Researcher: Here are the sequences, with residues numbered straight along each chain.
Target, a MoaD/ThiS family protein from Chloroflexota: MRGKNLNITVNLIATFKMLAGKSSLSLAMENGQSVLDAFFRVLEMVPALKPHWLGQDGQPQVFVHVFLNGNDAATLADGMQTKLHDGDCLDFIPPVAGG
Starting antibody Fv, heavy and light chains: VH: EVQLVESGGGLVQPDGSLRLSCAVSGYISISGHEMNWIRQTPGKGLEWVASVNVEGIPEYNPSVKGRITISRDGSKNTFYLQMNSLRAEDTAVYYCAKTQYSGRGPYFDVWGQGTLVTVSS VL: DIQLTQSPSSLSASVGDRVTITCRASKSLNLFGSNILNWYQQKPGRAPKLLIYAASSLQSGVPSRFSGSGSGTDFTLTISSLQPEDFATYYCQQHLPEPYTFGQGTKVEIK
What does the site look like?

Modeller: It is mostly helical. The target offers greasy Leu36, Phe39, Phe40, Met45, Pro47 and Leu54, with charged Asp37, Arg41, Glu44 and Lys50 among them. Loops carrying Gln33, Ser34, Gln56 and Gln81 lie around the edge. In the starting model, heavy Tyr101 packs on Asp37, Phe40, Arg41 and Glu44, light Leu31 and Leu96 cover Phe40, and light Glu98 forms a salt bridge with Lys50. Structures and changes in binding alike come from a prediction model's view of the interface; none of this is measured in the lab.

Researcher: The starting Fv is the first baseline. What about serine in place of light Asn30, in the first light-chain loop?

Modeller: It is predicted to be advantageous, and the design becomes the baseline. Asn30 makes a backbone hydrogen bond to the target's Gln59; Ser30 has no steady contact. The pose shifts, and heavy Glu34 moves from packing beside Glu44, a like charge, to a salt bridge with Lys50. That better charge pairing may contribute to the gain.

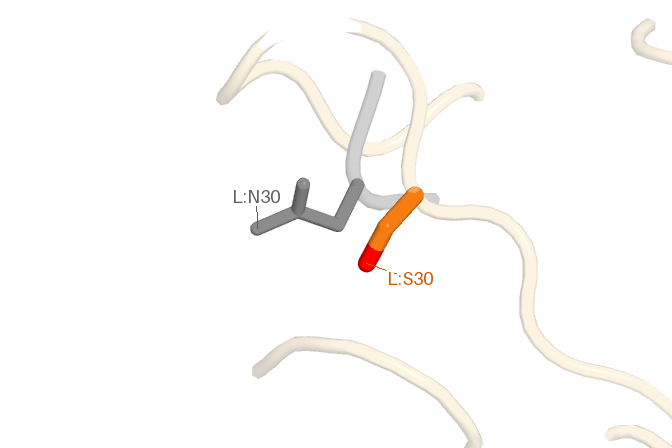
Light serine in place of Asn30, old side chain gray and new one orange; no target residue, which would be blue, is close enough to be drawn. Each close-up shows one of several predicted models, with close polar atoms joined by dashes; some don't hold up in repeat predictions, and the text doesn't count them.

Researcher: Next, three together: asparagine in place of heavy Gly103, arginine in place of light Lys27 and alanine in place of light Ser28.

Modeller: Predicted binding is much weaker, so the baseline stays. There, Gly103, in the third heavy loop, makes a backbone hydrogen bond to Asp37, while Lys27 hydrogen-bonds to Gln59 and packs on Pro60. Ser28 only grazes Pro60. The variant's pose is too uncertain to read new contacts. Arginine keeps lysine's positive charge, so the added bulk at Gly103 is a likelier problem, though the three are not separated.

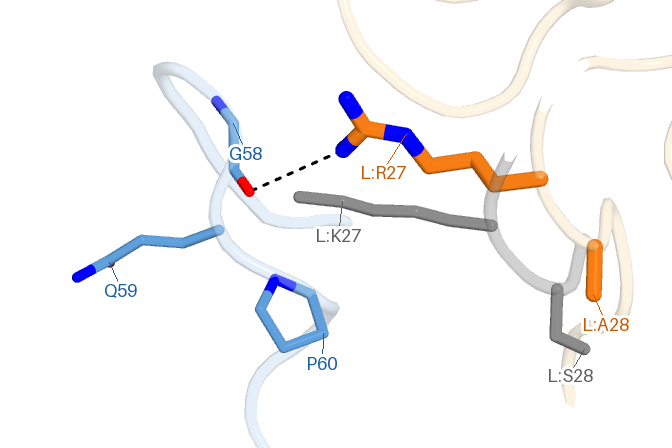
Light arginine in place of Lys27 and alanine in place of Ser28, near the target's Gly58, Gln59 and Pro60.

Researcher: And serine in place of heavy Gly103, with glycine in place of light Ser28 and methionine in place of light Leu96?

Modeller: This design is also predicted to be heavily damaging, and the baseline holds. Yet Ser103 keeps the backbone hydrogen bond to Asp37. Met96, in the third light loop, still packs on Leu54 but loses Pro60, and Gly28 has no steady contact. Heavy Asn53 even gains a side-chain hydrogen bond to the backbone of Glu44. These contacts don't account for so large a drop.

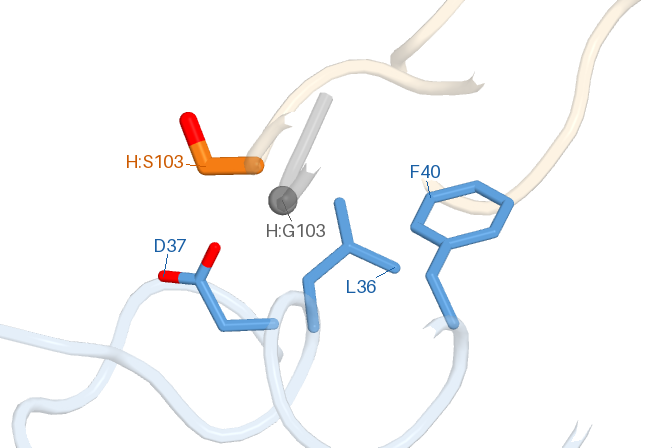
Heavy serine in place of Gly103, near the target's Leu36, Asp37 and Phe40.

Researcher: What happens with alanine in place of heavy Gly32, leucine in place of light Phe32 and lysine in place of light Pro97?

Modeller: Predicted binding is far weaker; the baseline is unchanged. In it, light Phe32 packs on Leu36, Phe39, Val62 and Met80, and Pro97 lies across Gly55, Gln56, Gly58, Gln59 and Pro60. Heavy Gly32 just brushes Glu44. No dependable pose shows what replaces them. Losing the aromatic ring at light 32 may hurt, but the substitutions come as a set.

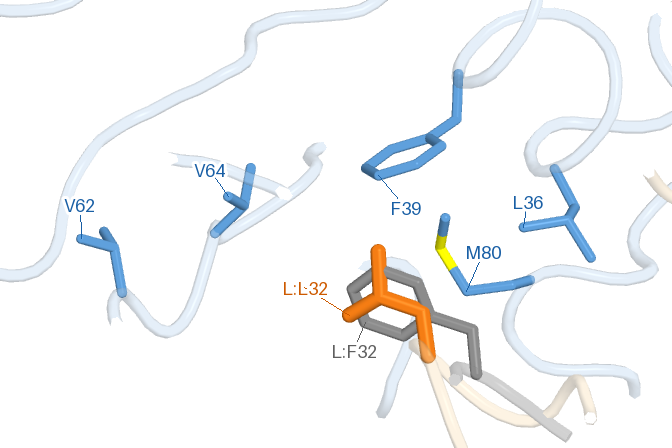
Light leucine in place of Phe32, near the target's Leu36, Phe39, Val62, Val64 and Met80.

Researcher: Another three: serine in place of heavy Ile28, threonine in place of heavy Gly32, and phenylalanine in place of light Pro97.

Modeller: Together they are predicted to be advantageous, and this design is the new baseline. Both heavy positions are in the first loop, and neither new side chain has a steady contact. Light Phe97 packs on Leu54 and Gln56, a narrower footprint than Pro97 had. The pose shifts again: heavy His33 gains a hydrogen bond to Glu30, while heavy Glu34 leaves Lys50 and returns beside Glu44. An aromatic ring against Leu54 may help, but no single substitution can be credited.

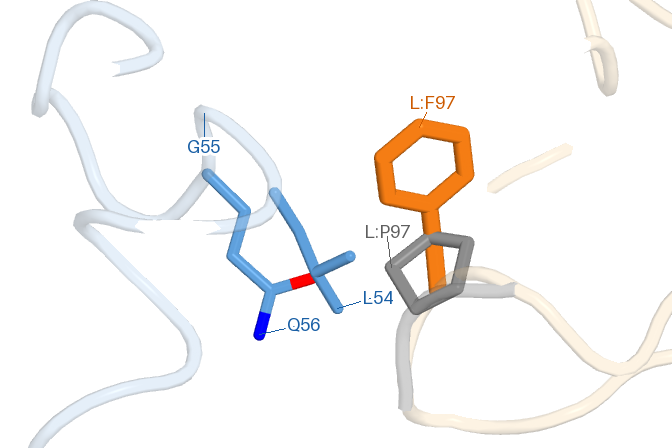
Light phenylalanine in place of Pro97, near the target's Leu54, Gly55 and Gln56, with the old binder laid onto the new pose.

Researcher: Light Ser34 barely meets Leu36 and Gln81. How does leucine in its place do?

Modeller: It is predicted to be strongly damaging, so the baseline stands. Leu34 does pack on Leu36 and Phe40, but the pose moves. Heavy His33 loses Glu30, and heavy Glu34 loses its packing on Glu44. A new salt bridge from heavy Glu59 to Lys50 doesn't rescue the design. Perhaps the larger side chain displaces the rest of the binder.

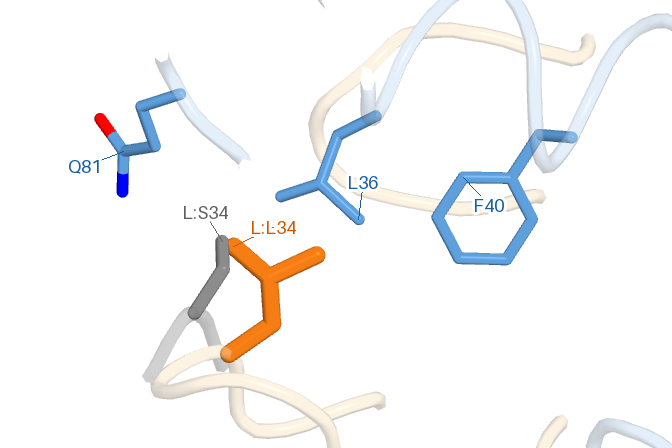
Light leucine in place of Ser34, near the target's Leu36, Phe40 and Gln81.

Researcher: Now glutamine in place of heavy Gly103, asparagine in place of heavy Arg104 and threonine in place of light Phe97.

Modeller: Much weaker predicted binding; the baseline remains. Gly103 makes backbone hydrogen bonds to Ser34 and Asp37, whereas Gln103 only skims Gln33 and Asp37. Asn104 keeps Arg104's backbone hydrogen bond to Asp37. Thr97 holds on to Leu54 but loses Gln56. Bulk at 103 may disturb the loop's fit, though the smaller, non-aromatic Thr97 could share the blame.

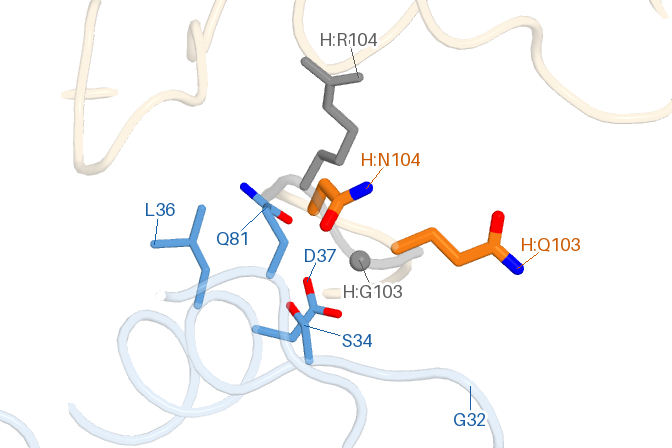
Heavy glutamine in place of Gly103 and asparagine in place of Arg104, near the target's Gly32, Ser34, Leu36, Asp37 and Gln81.

Researcher: What if heavy Arg104 alone becomes serine?

Modeller: That is predicted to be tolerated, with binding about level, and the baseline is kept. Ser104 retains the backbone hydrogen bond to Asp37 and adds a hydrogen bond to Gln81. Since the backbone makes the shared contact, the arginine side chain seems dispensable here.

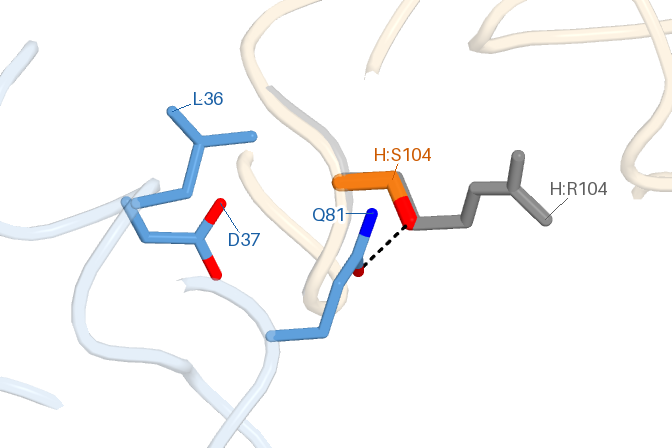
Heavy serine in place of Arg104, near the target's Leu36, Asp37 and Gln81.

Researcher: And aspartate in place of heavy Tyr101?

Modeller: Predicted to be severely damaging; the baseline doesn't move. Tyr101 packs on Gln33, Asp37, Phe40 and Arg41, hydrogen-bonds to Glu44, and makes a backbone hydrogen bond to Gln33. The aspartate variant has no reliable pose. It lacks the aromatic ring and brings negative charge towards Asp37 and Glu44, a probable reason for the loss.

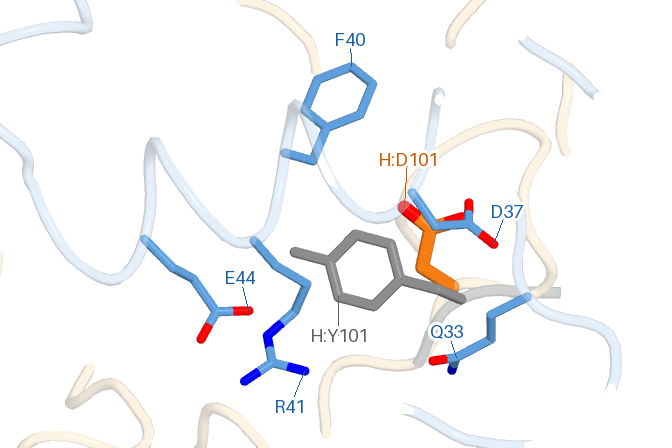
Heavy aspartate in place of Tyr101, near the target's Gln33, Asp37, Phe40, Arg41 and Glu44, with the variant laid onto the earlier design's pose.

Researcher: Heavy Pro106 packs on Phe40. Would tryptophan in place of Pro106 be any different?

Modeller: Yes, predicted binding is far weaker, and the baseline carries on. The new pose can't be trusted, so Trp106's contacts are unknown. Tryptophan is aromatic but much larger than proline, and may simply be too big for the space beside Phe40.

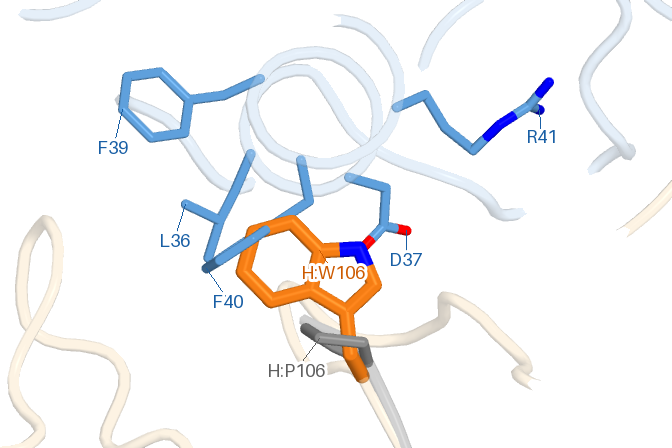
Heavy tryptophan in place of Pro106, near the target's Leu36, Asp37, Phe39, Phe40 and Arg41, with the variant laid onto the earlier design's pose.

Researcher: On the light chain, consider threonine in place of Ile36, arginine in place of Leu96 and arginine in place of Glu98.

Modeller: The set is predicted to be highly damaging, leaving the baseline as it is. Ile36 and Leu96 both pack on Phe40, and Glu98 has its salt bridge with Lys50. No confident arrangement emerges for the variant. Arg98 would put positive charge near Lys50, a plausible source of repulsion, but the shares can't be divided.

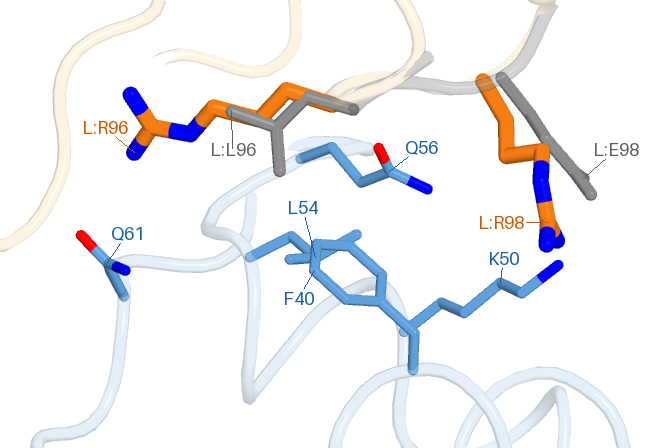
Light arginine in place of Leu96 and of Glu98, near the target's Phe40, Lys50, Leu54, Gln56 and Gln61, with the variant laid onto the earlier design's pose.

Researcher: And arginine in place of light Leu96 by itself?

Modeller: On its own it is still predicted to be very damaging, and the baseline persists. Arg96 gives up the packing on Phe40 for a side-chain hydrogen bond to the backbone of Leu54. The pose shifts, and heavy His33 and Glu34 lose their contacts with Glu30 and Glu44. A charged side chain is likely a poor substitute for a greasy one beside Phe40.

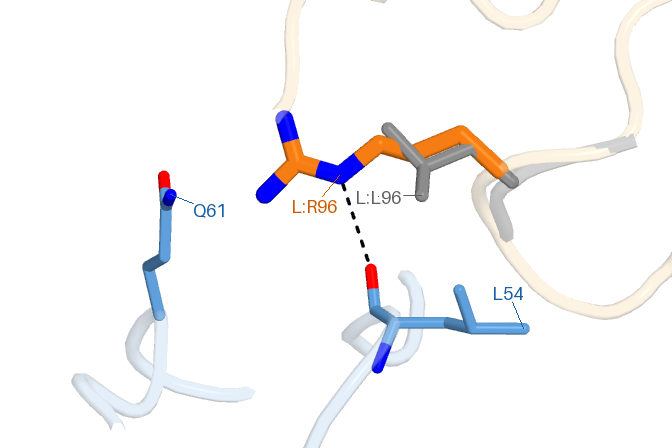
Light arginine in place of Leu96, near the target's Leu54 and Gln61, with the old binder laid onto the new pose.

Researcher: Back to the heavy chain: tryptophan in place of Glu34, tryptophan in place of Tyr101, and asparagine in place of Arg104.

Modeller: Predicted binding drops sharply, so the baseline is retained. Trp34 packs on Arg41 and Glu44. Trp101 still covers Gln33, Asp37 and Phe40, but loses Arg41 and the hydrogen bonds to Gln33 and Glu44. Asn104 hardly makes contact. Losing Tyr101's polar contacts may matter more than keeping an aromatic ring, though three changes are mixed here.

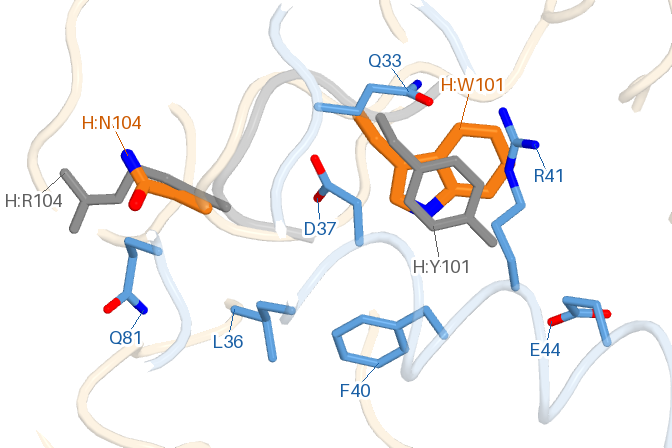
Heavy tryptophan in place of Tyr101 and asparagine in place of Arg104, near the target's Gln33, Leu36, Asp37, Phe40, Arg41, Glu44 and Gln81.

Researcher: How about arginine in place of heavy Ile57, tyrosine in place of heavy Pro106 and asparagine in place of light Tyr100?

Modeller: This combination is predicted to be greatly damaging; the baseline stays put. Ile57, in the second heavy loop, packs on Pro47, Pro106 packs on Phe40, and light Tyr100 barely reaches Lys50. The variant's pose is unclear. Arginine's charge may suit Pro47 less well than isoleucine, but bulky Tyr106 is an equally open suspect.

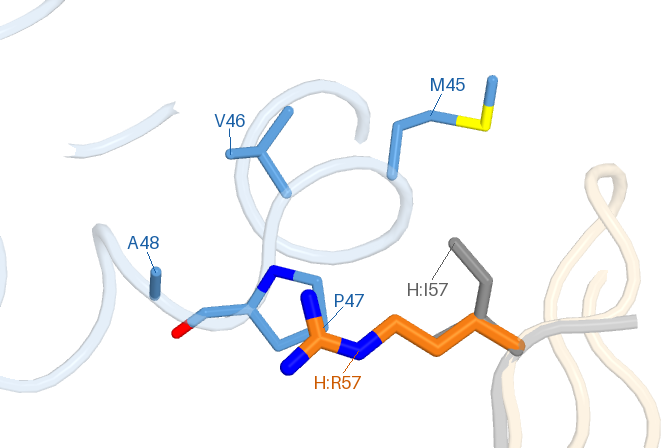
Heavy arginine in place of Ile57, near the target's Met45, Val46, Pro47 and Ala48, with the variant laid onto the earlier design's pose.

Researcher: Heavy Glu34 sits beside Glu44, a like charge. What does proline in its place do?

Modeller: It is predicted to be tolerated: binding is practically the same, and the baseline is not replaced. Pro34 still packs on Glu44 and removes the like charge. However, heavy Ile57 loses Pro47 and light Glu98 loses its packing on Lys50, which may offset any relief.

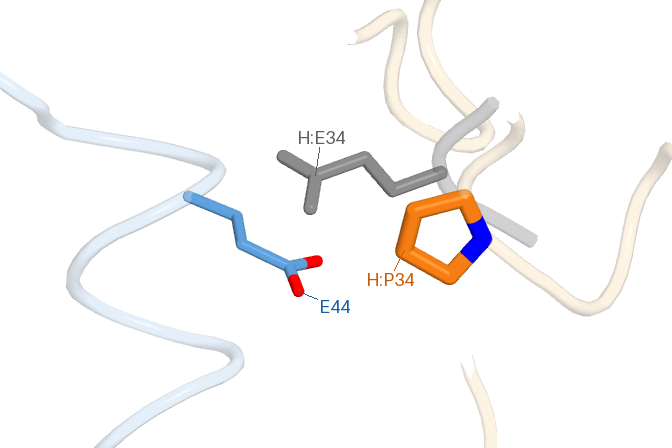
Heavy proline in place of Glu34, near the target's Glu44.

Researcher: And aspartate in place of heavy Gly103, alone?

Modeller: Predicted to be profoundly damaging, so the baseline is unchanged. Gly103's backbone hydrogen bonds to Ser34 and Asp37 can't be confirmed in the variant, whose pose is unreliable. Aspartate adds both bulk and a negative charge near Asp37, and either could be unfavorable.

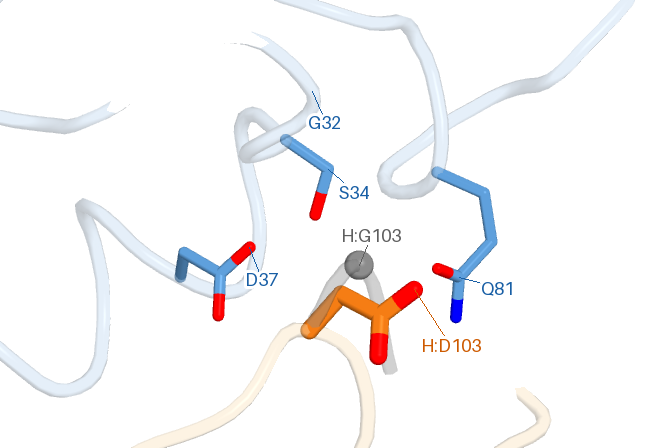
Heavy aspartate in place of Gly103, near the target's Gly32, Ser34, Asp37 and Gln81.

Researcher: Which design finishes best?

Modeller: The one with serine in place of light Asn30, plus serine in place of heavy Ile28, threonine in place of heavy Gly32 and phenylalanine in place of light Pro97. Its predicted binding is far stronger than the starting Fv's.
Best design, heavy and light chains: VH: EVQLVESGGGLVQPDGSLRLSCAVSGYSSISTHEMNWIRQTPGKGLEWVASVNVEGIPEYNPSVKGRITISRDGSKNTFYLQMNSLRAEDTAVYYCAKTQYSGRGPYFDVWGQGTLVTVSS VL: DIQLTQSPSSLSASVGDRVTITCRASKSLSLFGSNILNWYQQKPGRAPKLLIYAASSLQSGVPSRFSGSGSGTDFTLTISSLQPEDFATYYCQQHLFEPYTFGQGTKVEIK

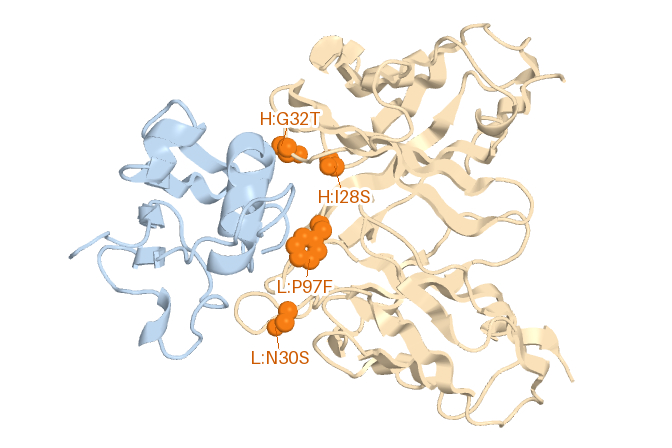
The whole final complex, target pale blue and binder pale orange, with the side chains that differ from the start as orange spheres.

Researcher: So what does this target want from a binder?

Modeller: The predictions favor a greasy cluster over Phe40: light Leu31, Ile36 and Leu96 with heavy Pro106. Arginine at light 96 is damaging even alone, as is tryptophan at heavy 106. Heavy Tyr101 looks central, supplying both a ring and hydrogen bonds; aspartate fails there, and tryptophan fails within a set.

Keep heavy 103 as glycine. Aspartate alone is damaging, and asparagine, serine and glutamine all appear in weaker combinations. Keep light 34 small too, since leucine there is damaging despite new packing.

Phenylalanine at light 97 belongs to an advantageous set, and light Glu98 suits Lys50, but neither preference is isolated. Heavy 34 and 104 are more forgiving: proline and serine, respectively, are tolerated. Above all, avoid placing charge against Phe40 or extra bulk where the fit is close.